Scientist: The surface this binder covers on nucleoside 2-deoxyribosyltransferase runs from one helix, across the edge of a sheet, to another helix, mixing exposed hydrophobic side chains with charged ones. The binder is an 81-residue minibinder that lays two helices against it.

The target sequence is: MLAYNVYLAGPDVFLNNAIEHGEKLKTLCLKHGLIGHFPLDNKISLSPNKKHSNALSIYNSNTKLIDMCDGLIANIEPFRGVSADPGTAFEIGYAVAKNKLVALYTSDKSFYRHRVENSRYQGDKWNVEDFDMVDNLMLLAATDNIVYESFEKAIKELAKRFIEL

The starting binder is: SDDPNETPAQKAARLADEDSVLVMRLGLFQKDLAHYQRIRAGFPPGSEDDREYARFVRELQVNIAQTKQALREVRAAQAAL

Structure prediction before any mutation:
């Protein structure tokens, strides 16, 4: 039987050491009987001075990689603000729509409302959603409001769910 | 798929999609295999790390062989259309 394949989503691709980091995550996946795919693994040709074409190529590469996977693991820690990376949020929604198994993890399990209240957005003109959720309800509701505290906990639980299929 | 309502055009599209997915998986598995073989070569033979990475290598080799077989079956089905 082919091993289950999982897409590794998160702002992790923006780390200065992202390639080395992705290799560590993929090794953890193998330790738990899964094959992980980091977005930077699928090298594509990018042309200087063709920024929009490059962006489309990256978009197509990442969505194709999710399509070939059986599941998705997402780092939803707040990134450059009070919420998950918007690219990661899109990929979570894409995977849910494609009936992939999704597991979320974060290093910051504080409630979204509290992060807004402790930020420069306190008292702005926008109402703040308050569902006792770590982030926006569109991310958490589709995954049963379950967020793990680490990558390894998330991959262990996803591996267990694949076995129970 | 053995969907009895599938048209020849729908079957051709499904097989093309399956071929594309299998080709992509095969390439990614082969790249990973080479990577883990290189890392393993740096460990003393018989060490704990040598044995662990040997397991990773074997898992990838099995998946590569199964993917190649699945690709042959898809391509045989494509040729029969």
């Amino acid at each position: 039987m082919l091993a289950y394949n999982v897409y590794l989503a998160g702002p992790d691709v923006f780390l200065n050491n992202a390639i080395e980091h992705g290799e560590k995550l993929k090794t953890l996946c193998l330790k738990h009987g899964l094959i992980g795919h980091f977005p930077l693994d699928n090298k594509i040709s990018l042309s200087p001075n063709k920024k929009h074409s490059n962006a489309l190529s990256i978009y197509n590469s990442n969505t194709k990689l999710i399509d070939m996977c059986d599941g998705l693991i997402a780092n939803i820690e707040p990134f450059r603000g009070v919420s998950a990376d918007p690219g990661t949020a899109f990929e979570i929604g894409y995977a849910v729509a494609k009936n992939k198994l999704v597991a979320l993890y974060t290093s910051d399990k504080s409630f979204y409302r509290h992060r807004v209240e402790n930020s420069r957005y306190q008292g702005d003109k926008w109402n703040v959603e308050d569902f006792d959720m770590v982030d926006n309800l569109m991310l958490l509701a589709a995954t049963d409001n379950i967020v793990y505290e680490s990558f390894e906990k998330a991959i262990k639980e996803l591996a267990k769910r694949f076995i129970e299929l | 798929s053995d969907d009895p309502n599938e048209t020849p055009a729908q079957k051709a599209a499904r097989l093309a999609d399956e071929d594309s997915v299998l080709v992509m998986r095969l390439g990614l598995f082969q790249k990973d295999l080479a990577h883990y073989q290189r890392i393993r070569a740096g460990f003393p033979p018989g060490s704990e790390d040598d044995r662990e990475y040997a397991r990773f290598v074997r898992e990838l080799q099995v998946n590569i062989a199964q993917t190649k077989q699945a690709l042959r079956e898809v391509r045989a089905a494509q040729a029969a259309l």

How are the candidates judged?

Colleague: Each is compared with the incumbent, the best design so far. Every structure and every effect on binding here is a computer prediction, and none is a measurement.

Scientist: Take lysine in place of Asp32, on the binder's first helix. The aspartate forms a salt bridge with target Lys26.

Colleague: That mutation is expected to reduce affinity sharply, and the candidate has no reliable bound position. Reversing the charge probably turns attraction to the target's lysine into repulsion. The starting design remains the incumbent.

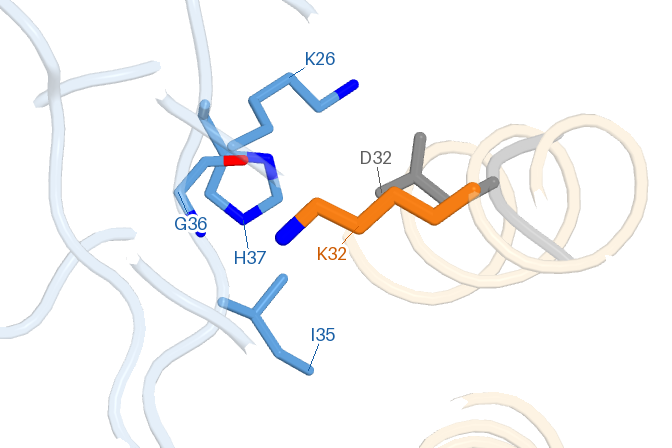
Lysine in place of Asp32, overlaid on the incumbent's pose near target Lys26 and His37, with the old side chain gray, the new one orange and target residues blue. These views use one predicted model apiece and draw its polar contacts as dashes; the discussion ignores those that don't recur across predictions.

Scientist: On the binder's second helix, Phe56 rests against target Leu30 and Lys31. What about asparagine in place of Phe56?

Colleague: Predicted binding is greatly reduced, and the docking becomes uncertain. A small polar amide presumably cannot cover the leucine and the hydrocarbon stem of the lysine as the ring does.

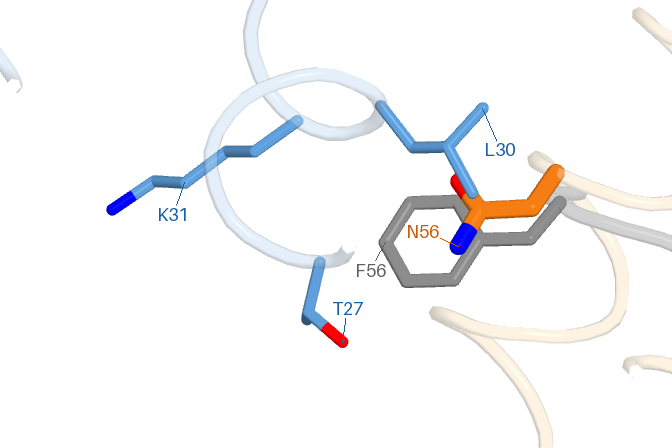
Asparagine in place of Phe56, beside target Thr27, Leu30 and Lys31.

Scientist: And glutamine in place of Leu28? That first-helix leucine lies against His37, on a target strand.

Colleague: It is expected to hurt badly. No dependable arrangement emerges, but a plausible cost is putting a polar group, which needs hydrogen-bond partners, where leucine supplies nonpolar packing.

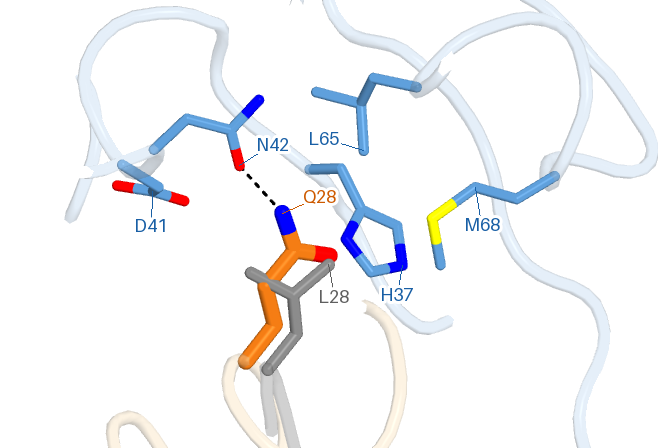
Glutamine in place of Leu28, among target His37, Asp41, Leu65 and Met68.

Scientist: Binder Glu52, on the second helix, only grazes target Lys31. How does tryptophan in place of Glu52 fare?

Colleague: Expected affinity falls steeply, with no trustworthy placement of the binder. So light a contact hardly explains that. The bulky ring may be hard to accommodate, or the lost negative charge may matter near the target's lysine.

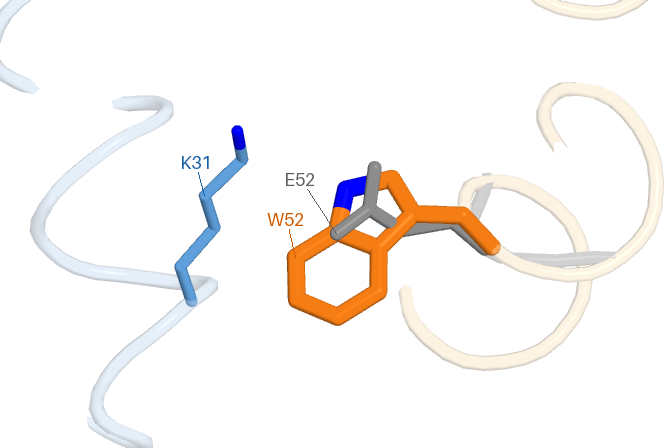
Tryptophan in place of Glu52, overlaid on the incumbent's pose beside target Lys31.

Scientist: A turn along that helix, Arg55 brushes target Leu30. What happens with glutamine in place of Arg55?

Colleague: Predicted binding is reduced, though less severely, and the bound geometry is unclear. Arginine's reach or its guanidinium group may contribute more than its marginal contact suggests.

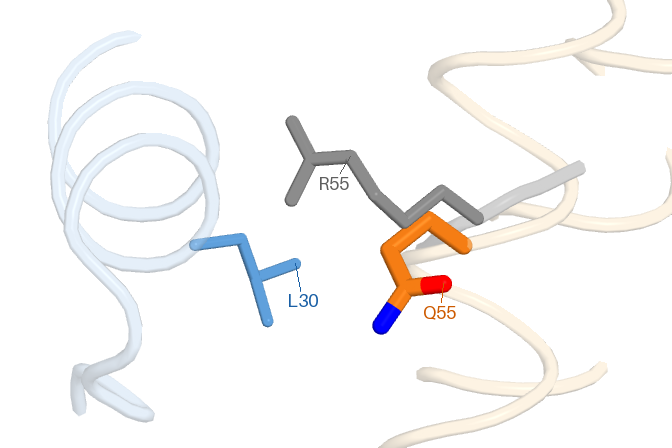
Glutamine in place of Arg55, near target Leu30.

Scientist: Tyr36, on the binder's first helix, hydrogen-bonds to the side chain and backbone of target Thr27 and leans on target Leu30. What does serine in place of Tyr36 do?

Colleague: A large loss of affinity is expected, and the binder finds no convincing position. Serine keeps a hydroxyl, but it is probably too short to deliver it to the threonine, and it has no ring to cover the leucine.

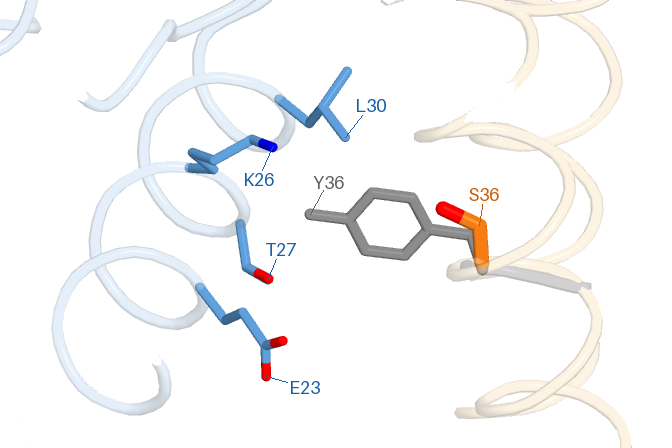
Serine in place of Tyr36, overlaid on the incumbent's pose near target Glu23, Lys26, Thr27 and Leu30.

Scientist: Back at the binder ring that meets target Leu30 and Lys31, consider isoleucine in place of Phe56.

Colleague: This is expected to reduce affinity greatly, leaving the new contacts uncertain. Since both isoleucine and asparagine fall short, hydrophobicity alone seems insufficient. The site may need the size and flat face of the ring.

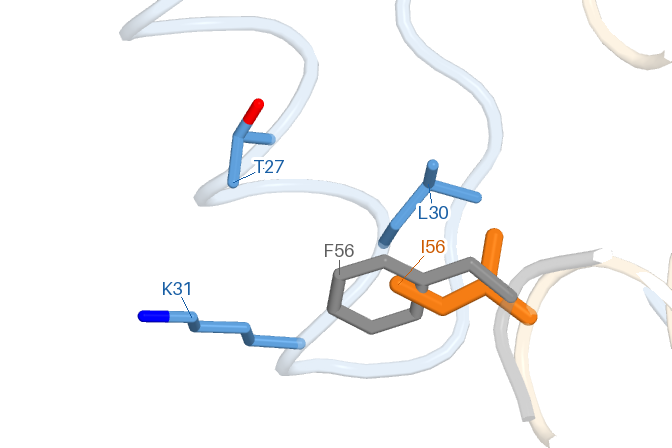
Isoleucine in place of Phe56, beside target Thr27, Leu30 and Lys31.

Scientist: What about glutamate in place of Asp32, at the salt bridge to target Lys26?

Colleague: Predicted binding is much reduced, and the complex is poorly defined. The charge is the same, so the extra methylene may put the carboxylate out of position. Together with the lysine candidate, this suggests that side-chain length matters here, probably alongside charge.

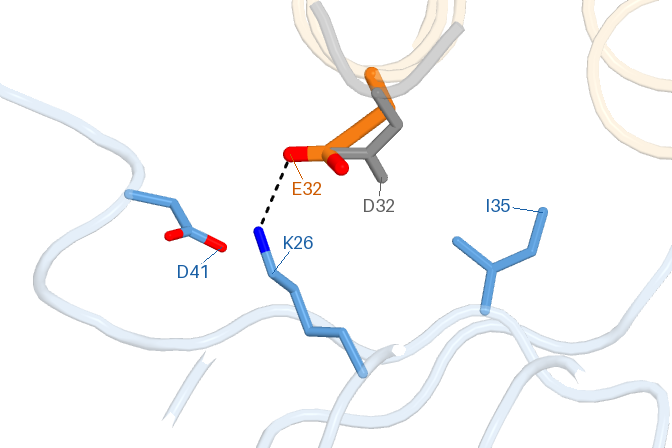
Glutamate in place of Asp32, near target Lys26, Ile35 and Asp41.

Scientist: Asn63, on the binder's second helix, touches target Leu2 and Ile35 and hydrogen-bonds to the backbone of target Ala3. Suppose we have aspartate in place of Asn63.

Colleague: That is expected to hurt a great deal, and no clear binding mode remains. Aspartate has nearly the same shape, but its side chain cannot donate a hydrogen bond, and its charge is probably costly among these nonpolar neighbors.

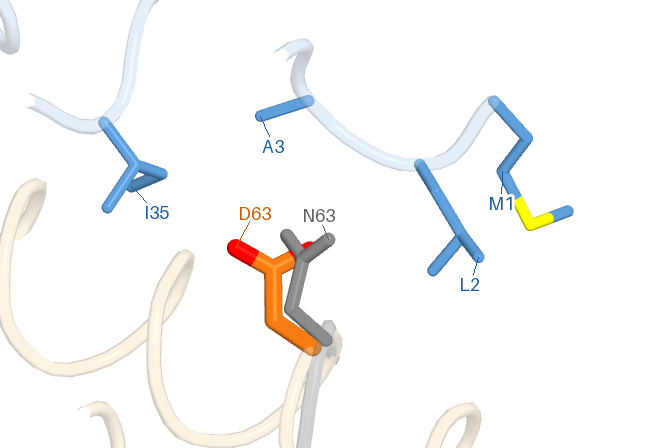
Aspartate in place of Asn63, among target Met1, Leu2, Ala3 and Ile35.

Scientist: And lysine in place of Arg55, where the arginine just reaches target Leu30?

Colleague: Affinity is expected to drop. The lysine makes no lasting contact with the target. Keeping the positive charge is apparently not enough, and both this and the glutamine candidate point to arginine's length or its broad hydrogen-bonding tip.

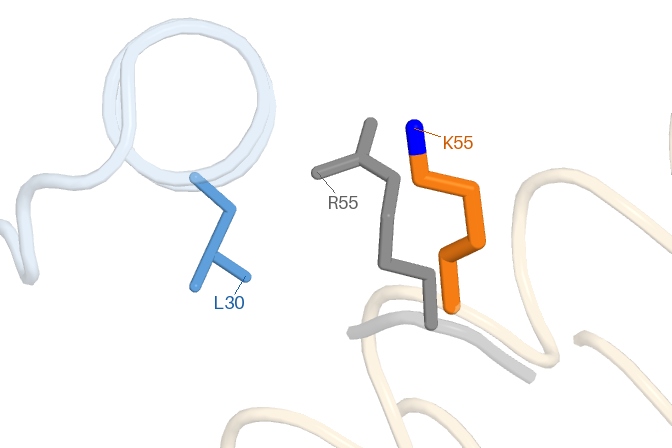
Lysine in place of Arg55, near target Leu30.

Scientist: How about arginine in place of Leu28, the leucine next to target His37?

Colleague: Predicted binding is reduced by a wide margin, and the binder cannot be placed with confidence. Target Asp41 is nearby, but any attraction to it seems not to compensate. As with glutamine, a longer polar side chain appears ill suited to this spot.

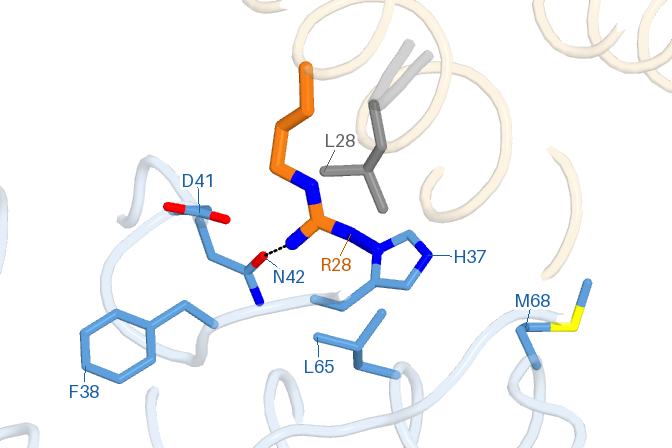
Arginine in place of Leu28, among target His37, Phe38, Asp41, Leu65 and Met68.

Scientist: Ser20, on the binder's first helix, hydrogen-bonds to target Lys64. What comes of alanine in place of Ser20?

Colleague: Predicted binding is essentially unchanged. Alanine has no persistent target contact, so the hydrogen bond seems to be worth little, perhaps because water serves the lysine about as well. The starting design is still the incumbent.

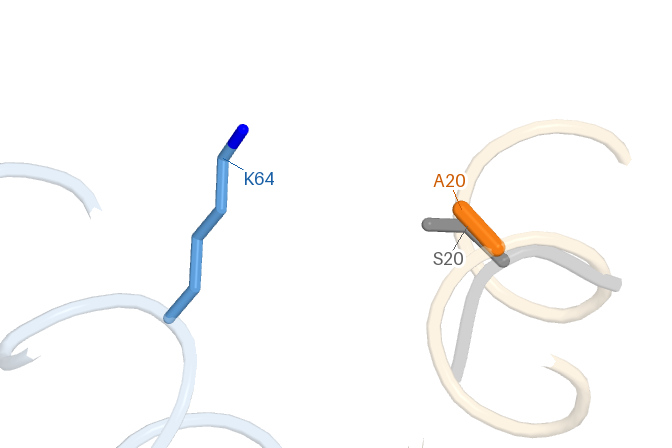
Alanine in place of Ser20, beside target Lys64.

Scientist: On the same helix, Arg25 lies against target Met68, hydrogen-bonds to its backbone and forms a salt bridge with target Asp70. What about lysine in place of Arg25?

Colleague: It is expected to enhance affinity greatly, and this candidate becomes the incumbent. Lysine keeps the packing against Met68 without the hydrogen bond or salt bridge, while binder Leu28 gains contact with target Asp41. Those contacts do not readily explain so large a gain. Possibly the slimmer side chain lets the helix settle more comfortably.

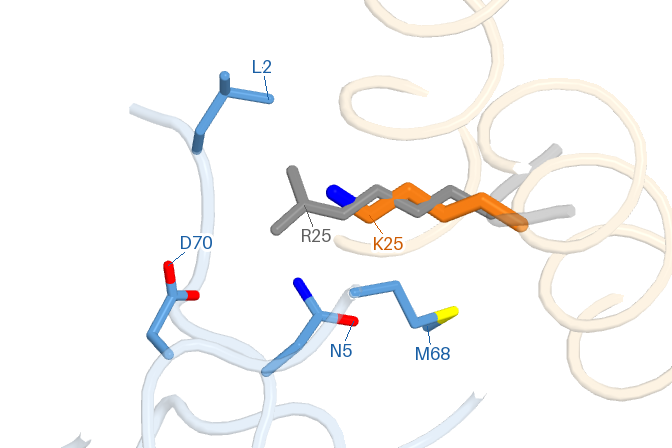
Lysine in place of Arg25, near target Leu2, Asn5, Met68 and Asp70.

Scientist: With binder Lys25 carried forward, take tyrosine in place of Asp17. That first-helix aspartate has no consistent contact with the target.

Colleague: Predicted binding is improved, so the tyrosine joins the incumbent. It lies against target Lys64 and Asp67 and hydrogen-bonds to the latter. Binder Val21 now meets target Lys64 and binder Met24 meets target Asn42, although binder His35 loses its contact with target Glu23. The ring likely helps by extending the interface, and removing a negative charge near Asp67 may also contribute.

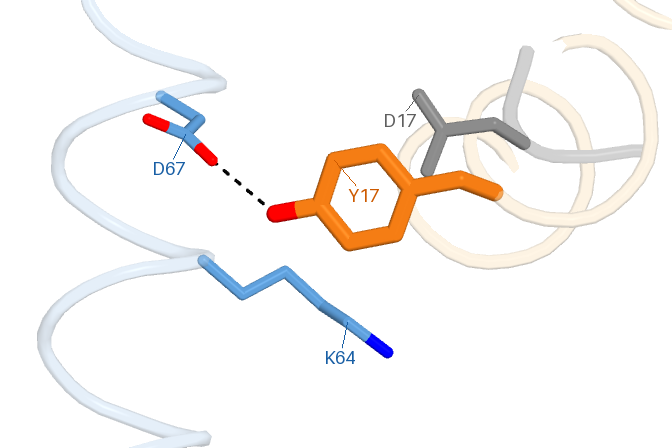
Tyrosine in place of Asp17, beside target Lys64 and Asp67.

Scientist: In this incumbent, first-helix Phe29 sits on the target's strand residues Asn5, Ile35 and His37. How does serine in place of Phe29 compare?

Colleague: The mutation is expected to help, and it is kept. Serine itself makes no stable target contact, but others shift. Binder His35 regains target Glu23, now with a hydrogen bond, and binder Glu59 reaches target Leu30. Meanwhile binder Met24, Leu28 and Gln66 lose touch with target Asn42, His37 and Leu2, respectively. One reading is that the large ring keeps the binder from seating well against the target helix bearing Glu23 and Leu30.

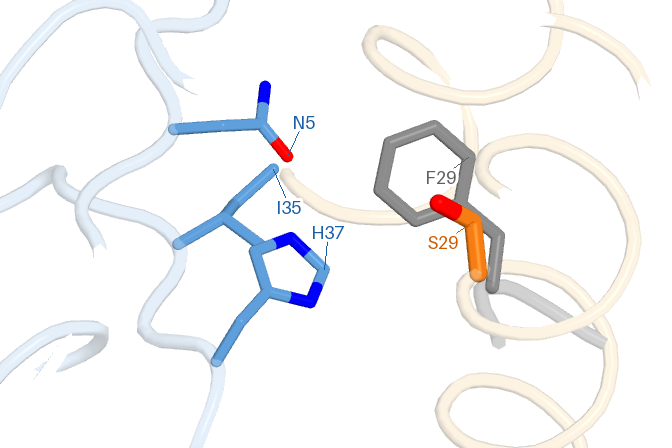
Serine in place of Phe29, opposite target Asn5, Ile35 and His37.

Scientist: Binder Asn63 now touches target Ala3 and Ile35 and hydrogen-bonds to target Asn5. What about leucine in place of Asn63?

Colleague: That is expected to reduce affinity, so the asparagine stays. Leucine fits against the same target residues but makes no hydrogen bond. Binder Met24 recovers target Asn42, while binder His35 and Glu59 let go of target Glu23 and Leu30. Taken with the aspartate candidate, this suggests that the position suits a neutral side chain able to hydrogen-bond.

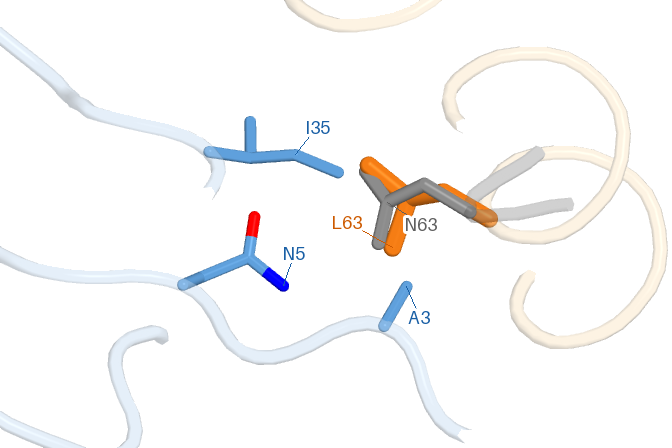
Leucine in place of Asn63, against target Ala3, Asn5 and Ile35.

Scientist: Which candidate ranks highest overall?

Colleague: The one with tyrosine in place of Asp17, lysine in place of Arg25 and serine in place of Phe29. Its predicted binding is greatly improved over the starting design, and its interface is modelled with confidence.

Its sequence is: SDDPNETPAQKAARLAYEDSVLVMKLGLSQKDLAHYQRIRAGFPPGSEDDREYARFVRELQVNIAQTKQALREVRAAQAAL

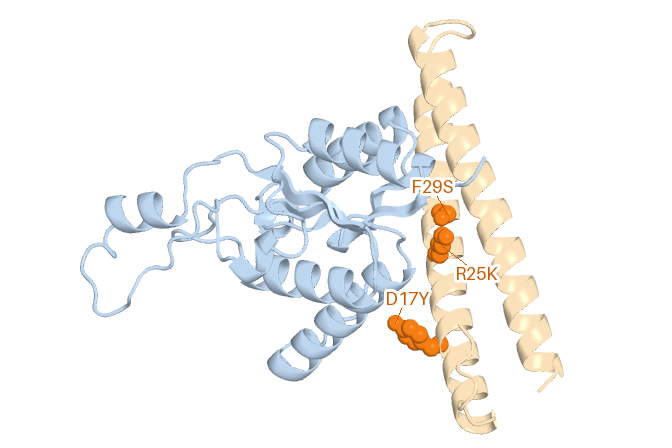
The whole final complex, with the target pale blue, the binder pale orange, and binder Tyr17, Lys25 and Ser29 as orange spheres.

Scientist: So what does this target want from a binder?

Colleague: Around target Thr27, Leu30 and Lys31, the predictions favor the binder's aromatic Tyr36 and Phe56, with Glu52 and Arg55 retained alongside. They favor a short acid, binder Asp32, facing target Lys26, a nonpolar Leu28 in the middle of the binder's face, and a neutral amide, binder Asn63, by the target's N-terminal segment. Along the target helix bearing Lys64, Asp67 and Met68, they prefer tyrosine at binder position 17 and lysine over arginine at 25, while 20 accepts serine or alanine. Opposite the strands, they prefer a small serine to phenylalanine at binder position 29.

In the binder, the predictions argue against giving up the rings at 36 and 56, putting long polar side chains at 28, lengthening or reversing the acid at 32, placing tryptophan at 52, shortening the arginine at 55, or making 63 acidic or purely hydrophobic. Even mutations that preserve charge deserve individual attention, because here they can move predicted affinity a long way in either direction.